Mutating a helical minibinder against HPr

The target was HPr from Peptococcaceae, a phosphocarrier protein of the bacterial phosphotransferase system. Its site was a mostly helical surface, with exposed leucines and alanines flanked by basic residues. All structures and binding effects here were computed, and none was checked by experiment.

Target sequence: MEREIIIKNRSGLHARPAAKLVAFAKGFAEKITLSKGEKSAPATSLLAILGLGISQGDKVKVAVEGEEAEQVLDQFAQFAEQLAQEEAR

Starting binder, 74 residues: SSELKSELRRELERKARELRREAQEVVDEIIELKEEAEEDGSEEIERKIDRKLDELDRVVDSLRRVERKIEALQ

Step 1 was I31F, in the binder's first helix, where Ile31 rested against target Ala23 and Lys26. By the model's reckoning, the variant bound more strongly than the start, and it became the running best. Phe31 only grazed target Val22, Lys26 and Leu46, but the binder shifted, bringing its Leu53 onto target Ala15 and its Leu56 onto target Leu50. The gain may have come from this reseating of nonpolar side chains.

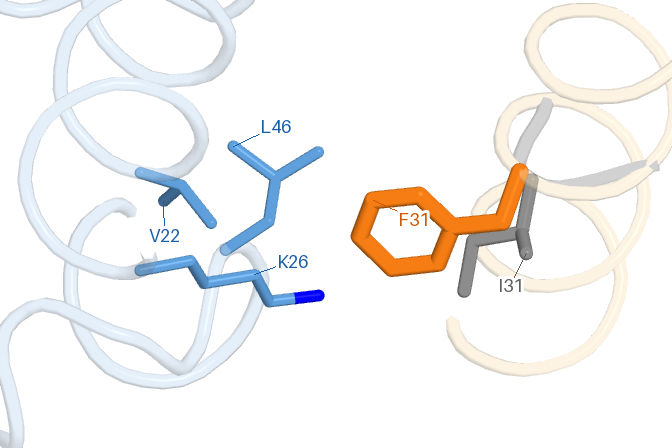
I31F near target Val22, Lys26 and Leu46, with the old side chain gray, the new one orange and target residues blue. These views use one predicted model apiece and draw its polar contacts as dashes; a bond that most other predictions lack is treated as absent in the text.

Step 2 combined L53M, D57E and R64Q in the second helix. Leu53 had lain against target Ala15 and Arg16, Asp57 had hydrogen-bonded to that alanine's backbone, and Arg64 had brushed target Leu50 and Gly53. In silico, affinity fell sharply. In a shifted pose, Met53 reached target Ala19 and Lys20, Glu57 traded the backbone bond for a salt bridge to target Arg16, and Gln64 disengaged. Losing the grip around target Ala15 probably hurt.

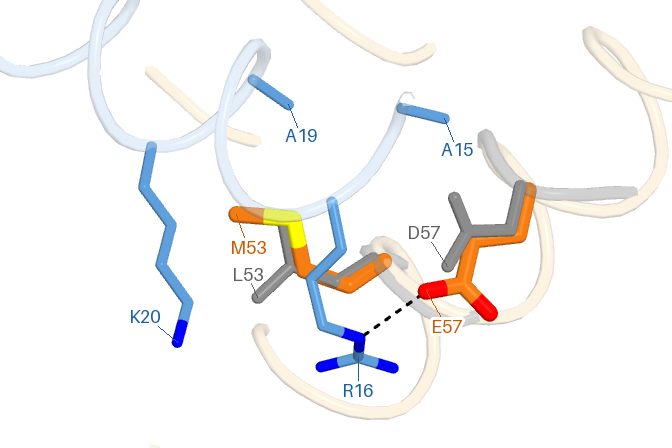
L53M and D57E beside target Ala15, Arg16, Ala19 and Lys20.

Step 3 tried F31I, L53Y and R64Y, changing the residues near target Val22, Ala15 and Leu50, respectively. Binding dropped, per the model. The binder moved, Ile31 returned to target Ala23 and Lys26, Tyr53 lay along target Arg16, Ala19 and Lys20, and Tyr64 found no lasting partner. Undoing step 1 could explain the drop, so the tyrosines' share was unclear.

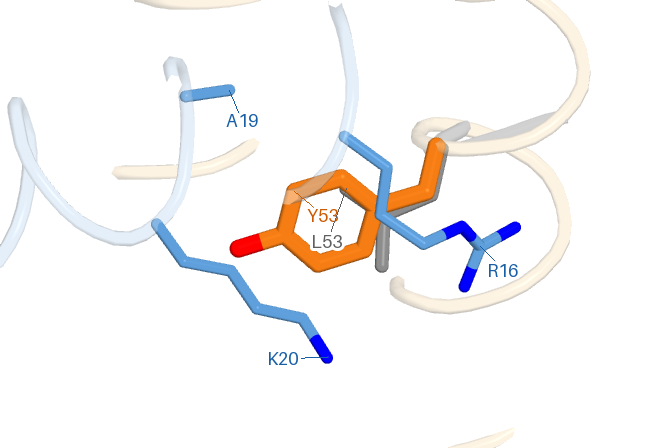
L53Y with target Arg16, Ala19 and Lys20.

Step 4 was L53K alone, replacing the leucine against target Ala15 and Arg16. With it in place, predicted binding fell steeply. Lys53 kept both neighbors, so lost contacts were not the explanation. More likely, a positive charge was costly beside an arginine, in a spot that suited a nonpolar side chain.

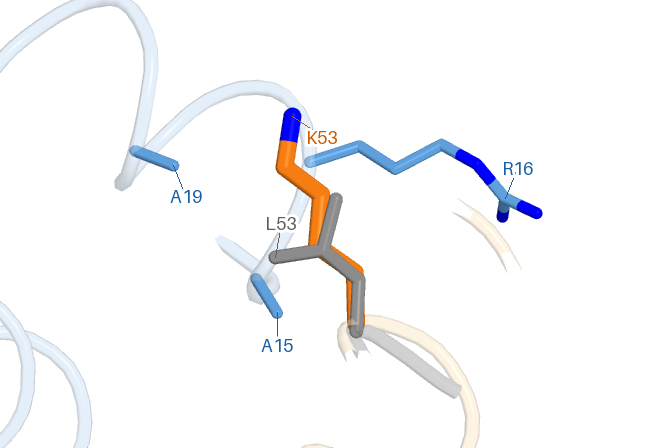
L53K beside target Ala15, Arg16 and Ala19.

Step 5 paired L53K with D61A, which removed an aspartate lacking any regular contact with HPr. By the model's reckoning, this was a much weaker binder than the running best. Lys53 again met target Ala15 and Arg16, while Ala61 stayed clear. The lysine was probably enough to account for the loss.

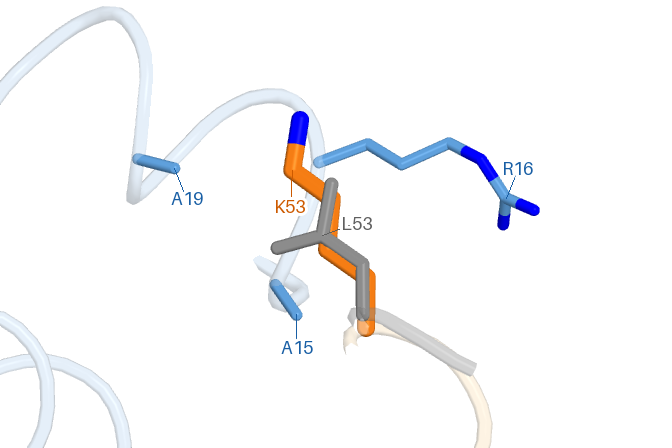
L53K, from the double mutant, with target Ala15, Arg16 and Ala19.

Step 6 was R20A, at a first-helix arginine that just reached target Leu47. In silico, it lowered affinity greatly. Ala20 settled against that leucine, but the binder shifted and its Asp50 lost a salt bridge to target Arg16, even as its Gln24 gained backbone hydrogen bonds to HPr. Arg20 may have helped set the overall orientation despite its light contact.

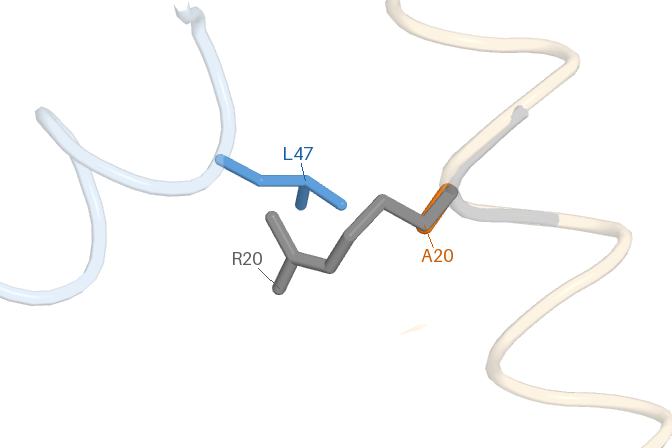
R20A next to target Leu47.

Step 7 tried E25G with L53K; Glu25, unlike Leu53, had no stable partner on HPr. Binding dropped heavily, per the model. Gly25 remained uninvolved, Lys53 sat as before, and binder Leu56 came off target Ala15. The lysine was again the likely cause, though glycine can also weaken a helix.

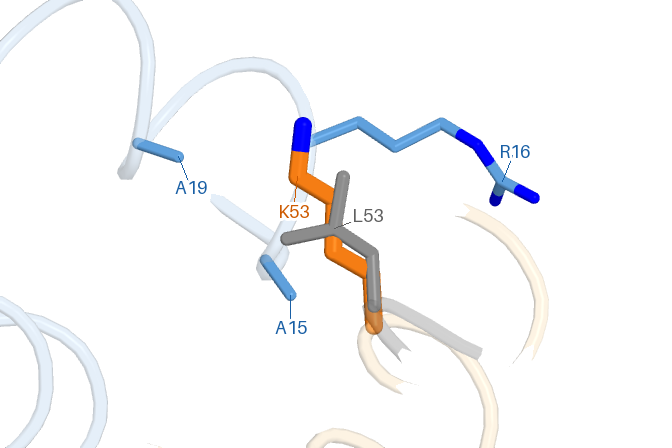
L53K, from the variant also carrying E25G, with target Ala15, Arg16 and Ala19.

Step 8 was K34L, at a first-helix lysine that skimmed target Ala19. With leucine in place, modeled binding fell a long way. Leu34 made no persistent contact, although binder Val27 and Phe31 gained packing against HPr. The contacts did not explain so large a loss.

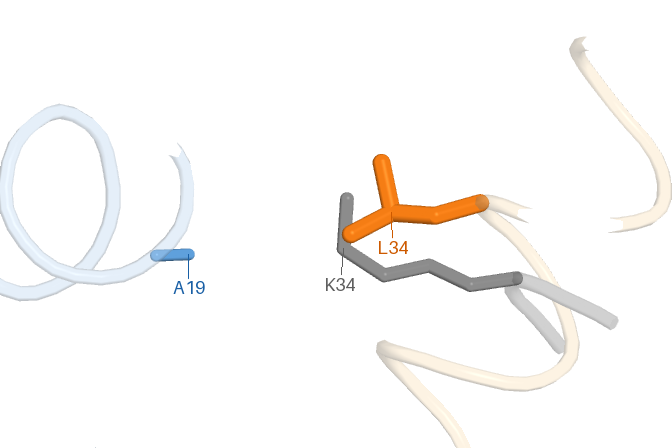
K34L near target Ala19.

Step 9 combined D50N and R64P. Asp50 had formed the salt bridge to target Arg16, and Arg64 had lightly met target Leu50 and Gly53. The model reckoned the variant far weaker than the running best and could not place it reliably. Asparagine lacks the bridging charge and proline disrupts helices, so either could have been responsible.

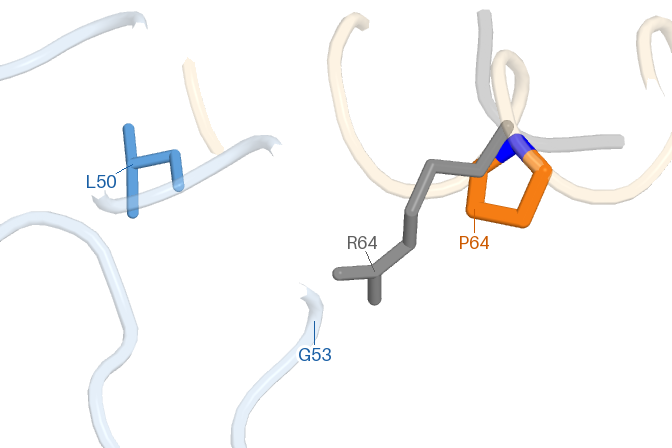
R64P overlaid on the earlier pose, with target Leu50 and Gly53.

Step 10 was R20V, again replacing the arginine at the edge of target Leu47. In silico, affinity fell drastically, and no dependable binding arrangement emerged. Together with the alanine result, this suggested that arginine's length or charge mattered, in a way its contacts did not reveal.

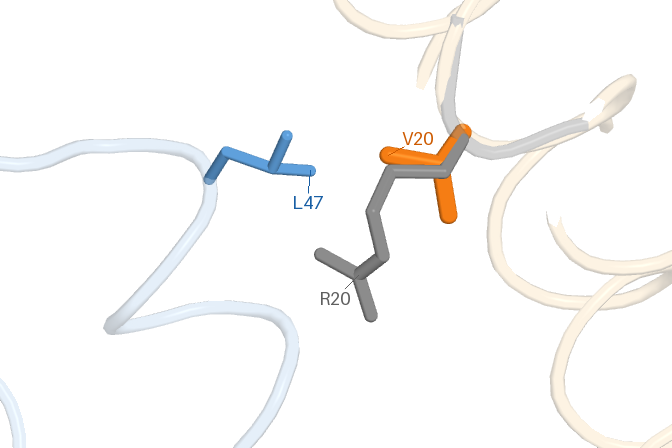
R20V overlaid on the earlier pose, with target Leu47.

Step 11 tried A23G, D28N and E35D in the first helix. Binder Ala23 had leaned on target Leu47, while Asp28 and Glu35 had no consistent contacts. Binding rose, per the model, and all three joined Phe31 in the running best. Gly23 only grazed that leucine, binder Gln24 left it, and Asn28 and Asp35 stayed unengaged. Phe31 now sat against target Val22 and Leu46, perhaps reflecting a closer fit, but no single mutation could be credited.

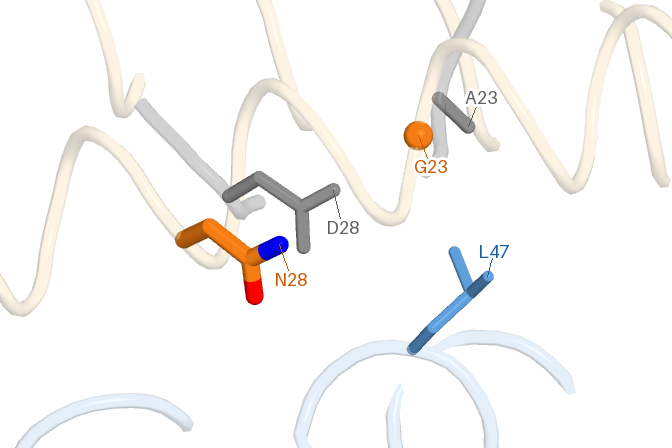
A23G and D28N with target Leu47.

Step 12 reversed two charges with R20E and R64D. Arg20 had brushed target Leu47, and Arg64 had hydrogen-bonded to the backbone of target Gly51, close to the like-charged target Lys39. With both in place, predicted binding plunged and the pose became uncertain. Aspartate could not donate that hydrogen bond, and replacing Arg20 had already looked costly.

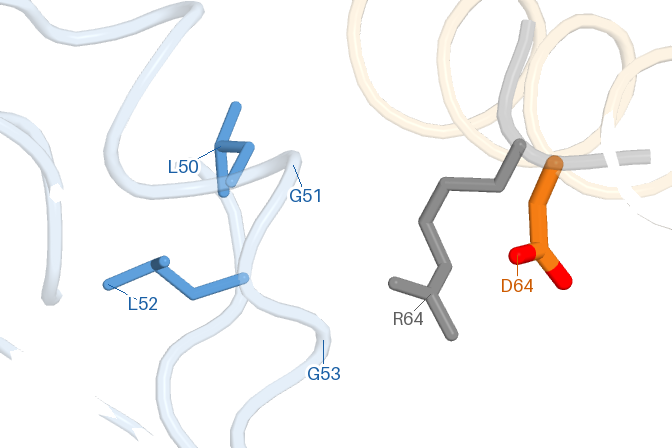
R64D beside target Leu50, Gly51, Leu52 and Gly53.

Step 13 was G23Y with F31Q. Gly23 had been just within reach of target Leu47, and Phe31 had covered target Val22 and Leu46. By the model's reckoning, the variant was far weaker than the running best, with no trustworthy pose. Tyrosine may have crowded the interface, or glutamine may have been too polar for the patch.

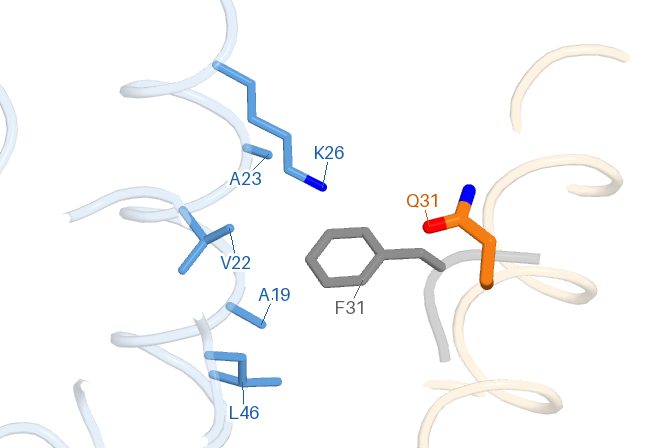
F31Q among target Ala19, Val22, Ala23, Lys26 and Leu46.

Step 14 combined V60A and D61A in the second helix, where Val60 touched target Leu50 and Asp61 had no fixed partner. In silico, the pair raised affinity, and both were carried forward. Ala60 kept the leucine contact and Ala61 stayed clear, while binder Arg64 moved away from target Lys39, bonded to the backbone of target Leu50 and lay across target Gly51 and Gly53. A snugger fit or alanine's preference for helices may have helped, but neither mutation was tested alone.

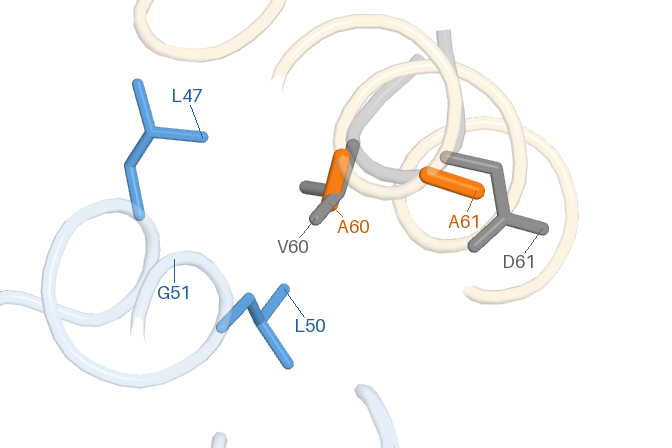
V60A and D61A with target Leu47, Leu50 and Gly51.

Step 15 tried F31Y and R64F, replacing the ring on target Val22 and Leu46 and the arginine bonded to target Leu50. Binding dropped sharply, per the model. Tyr31 made only glancing contacts, and Phe64 merely skimmed target Gly53. Looser packing and the missing hydrogen bond probably outweighed new polar contacts to target Arg16.

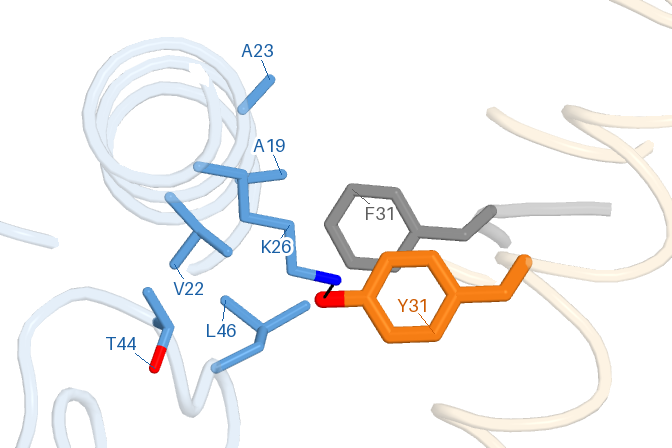
F31Y with target Val22, Lys26, Thr44, Leu46 and their neighbors.

Step 16 was V27N with L56V. Val27 had rested on target Leu46, and Leu56 had spanned target Ala15, Leu46 and Leu50. With these in place, computed binding fell steeply. Asn27 still met target Leu46, but Val56 reached only target Leu50, and binder Phe31 lost its packing. A polar residue and a shorter one plausibly loosened the hydrophobic center.

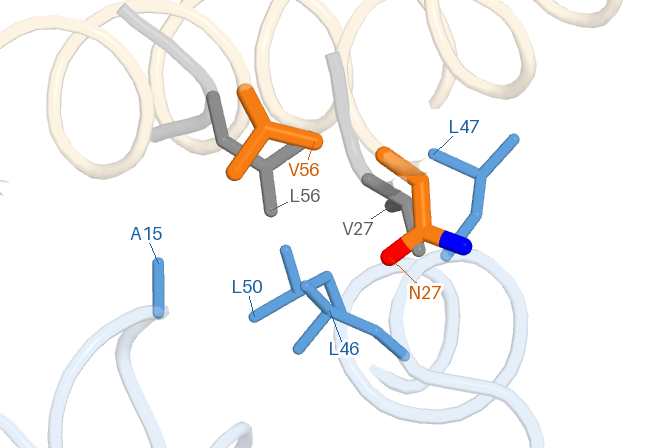
L56V and V27N with target Ala15, Leu46, Leu47 and Leu50.

Step 17 combined F31H and D57F. Phe31 had covered target Val22 and Leu46, and Asp57 had held the backbone of target Ala15. The model reckoned this a much weaker binder than the running best. His31 only brushed target Lys26, while Phe57 lay against target His14, Ala15 and Leu50, and binder Leu53 slid to target Ala19. The added packing apparently could not replace the hydrogen bond and the contacts lost elsewhere.

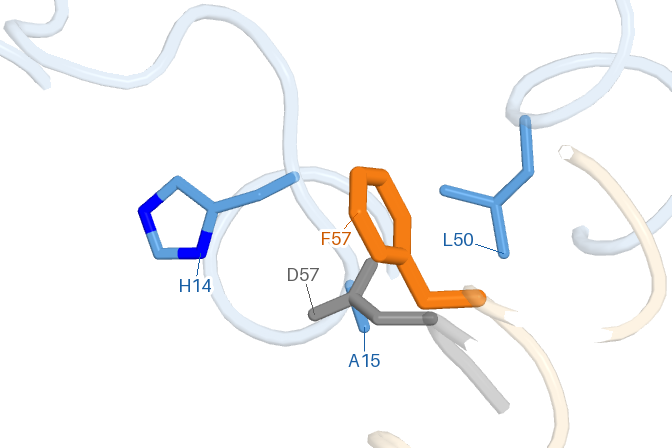
D57F beside target His14, Ala15 and Leu50.

Step 18 was L53F with R64Q, changing the leucine on target Ala15 and Arg16 and the arginine over target Leu50, Gly51 and Gly53. In silico, affinity fell greatly. Phe53 kept its neighbors and added target Ala19, and Gln64 retained the backbone bond but left target Gly53. Binder Phe31 lost its packing, hinting that the changes unseated the other helix.

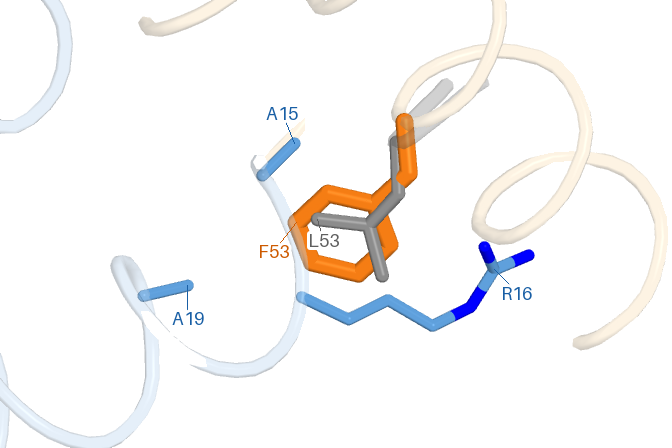
L53F with target Ala15, Arg16 and Ala19.

Step 19 tried R20L, D50W and R64T, at residues that had grazed target Leu47, bridged to target Arg16 and bonded to target Leu50, respectively. Binding dropped severely, per the model, and no reliable pose was found. Losing these charged side chains probably removed interactions that oriented the binder, though their effects could not be separated.

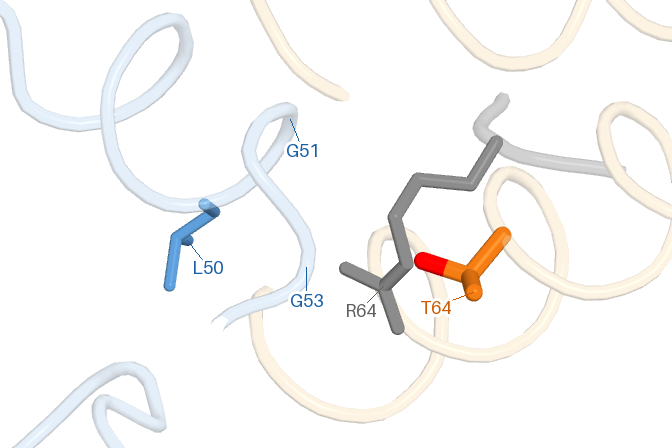
R64T overlaid on the earlier pose, with target Leu50, Gly51 and Gly53.

The overall best was the step 14 design, carrying A23G, D28N, I31F, E35D, V60A and D61A. It was predicted to bind far better than the start, through a confidently modeled interface.

Final sequence: SSELKSELRRELERKARELRREGQEVVNEIFELKDEAEEDGSEEIERKIDRKLDELDRVAASLRRVERKIEALQ

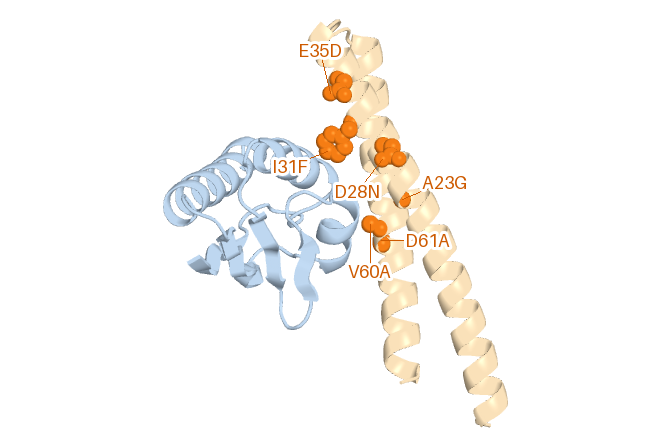
The final complex, with HPr pale blue, the binder pale orange and side chains that differ from the start as orange spheres.

The predictions favored a nonpolar center, with binder Val27 and Phe31 on target Leu46, Phe31 also on target Val22, Leu53 against target Ala15 and Arg16, Leu56 spanning target Ala15, Leu46 and Leu50, and a small Ala60 beside target Leu50. Around it they favored polar anchors: an acidic Asp50 for target Arg16, Asp57 accepting a hydrogen bond from the backbone of target Ala15, and Arg64 donating one to that of target Leu50.

The clearest things to avoid in the binder, each modeled alone, were lysine at 53, alanine or valine in place of Arg20, and leucine in place of Lys34, so even lightly contacting residues mattered. More polar side chains at 27 or 31, aromatics at 23, 53 or 57, a shorter residue at 56, and replacement of Asp50 or Arg64 were also disfavored, though only ever in combination with other mutations.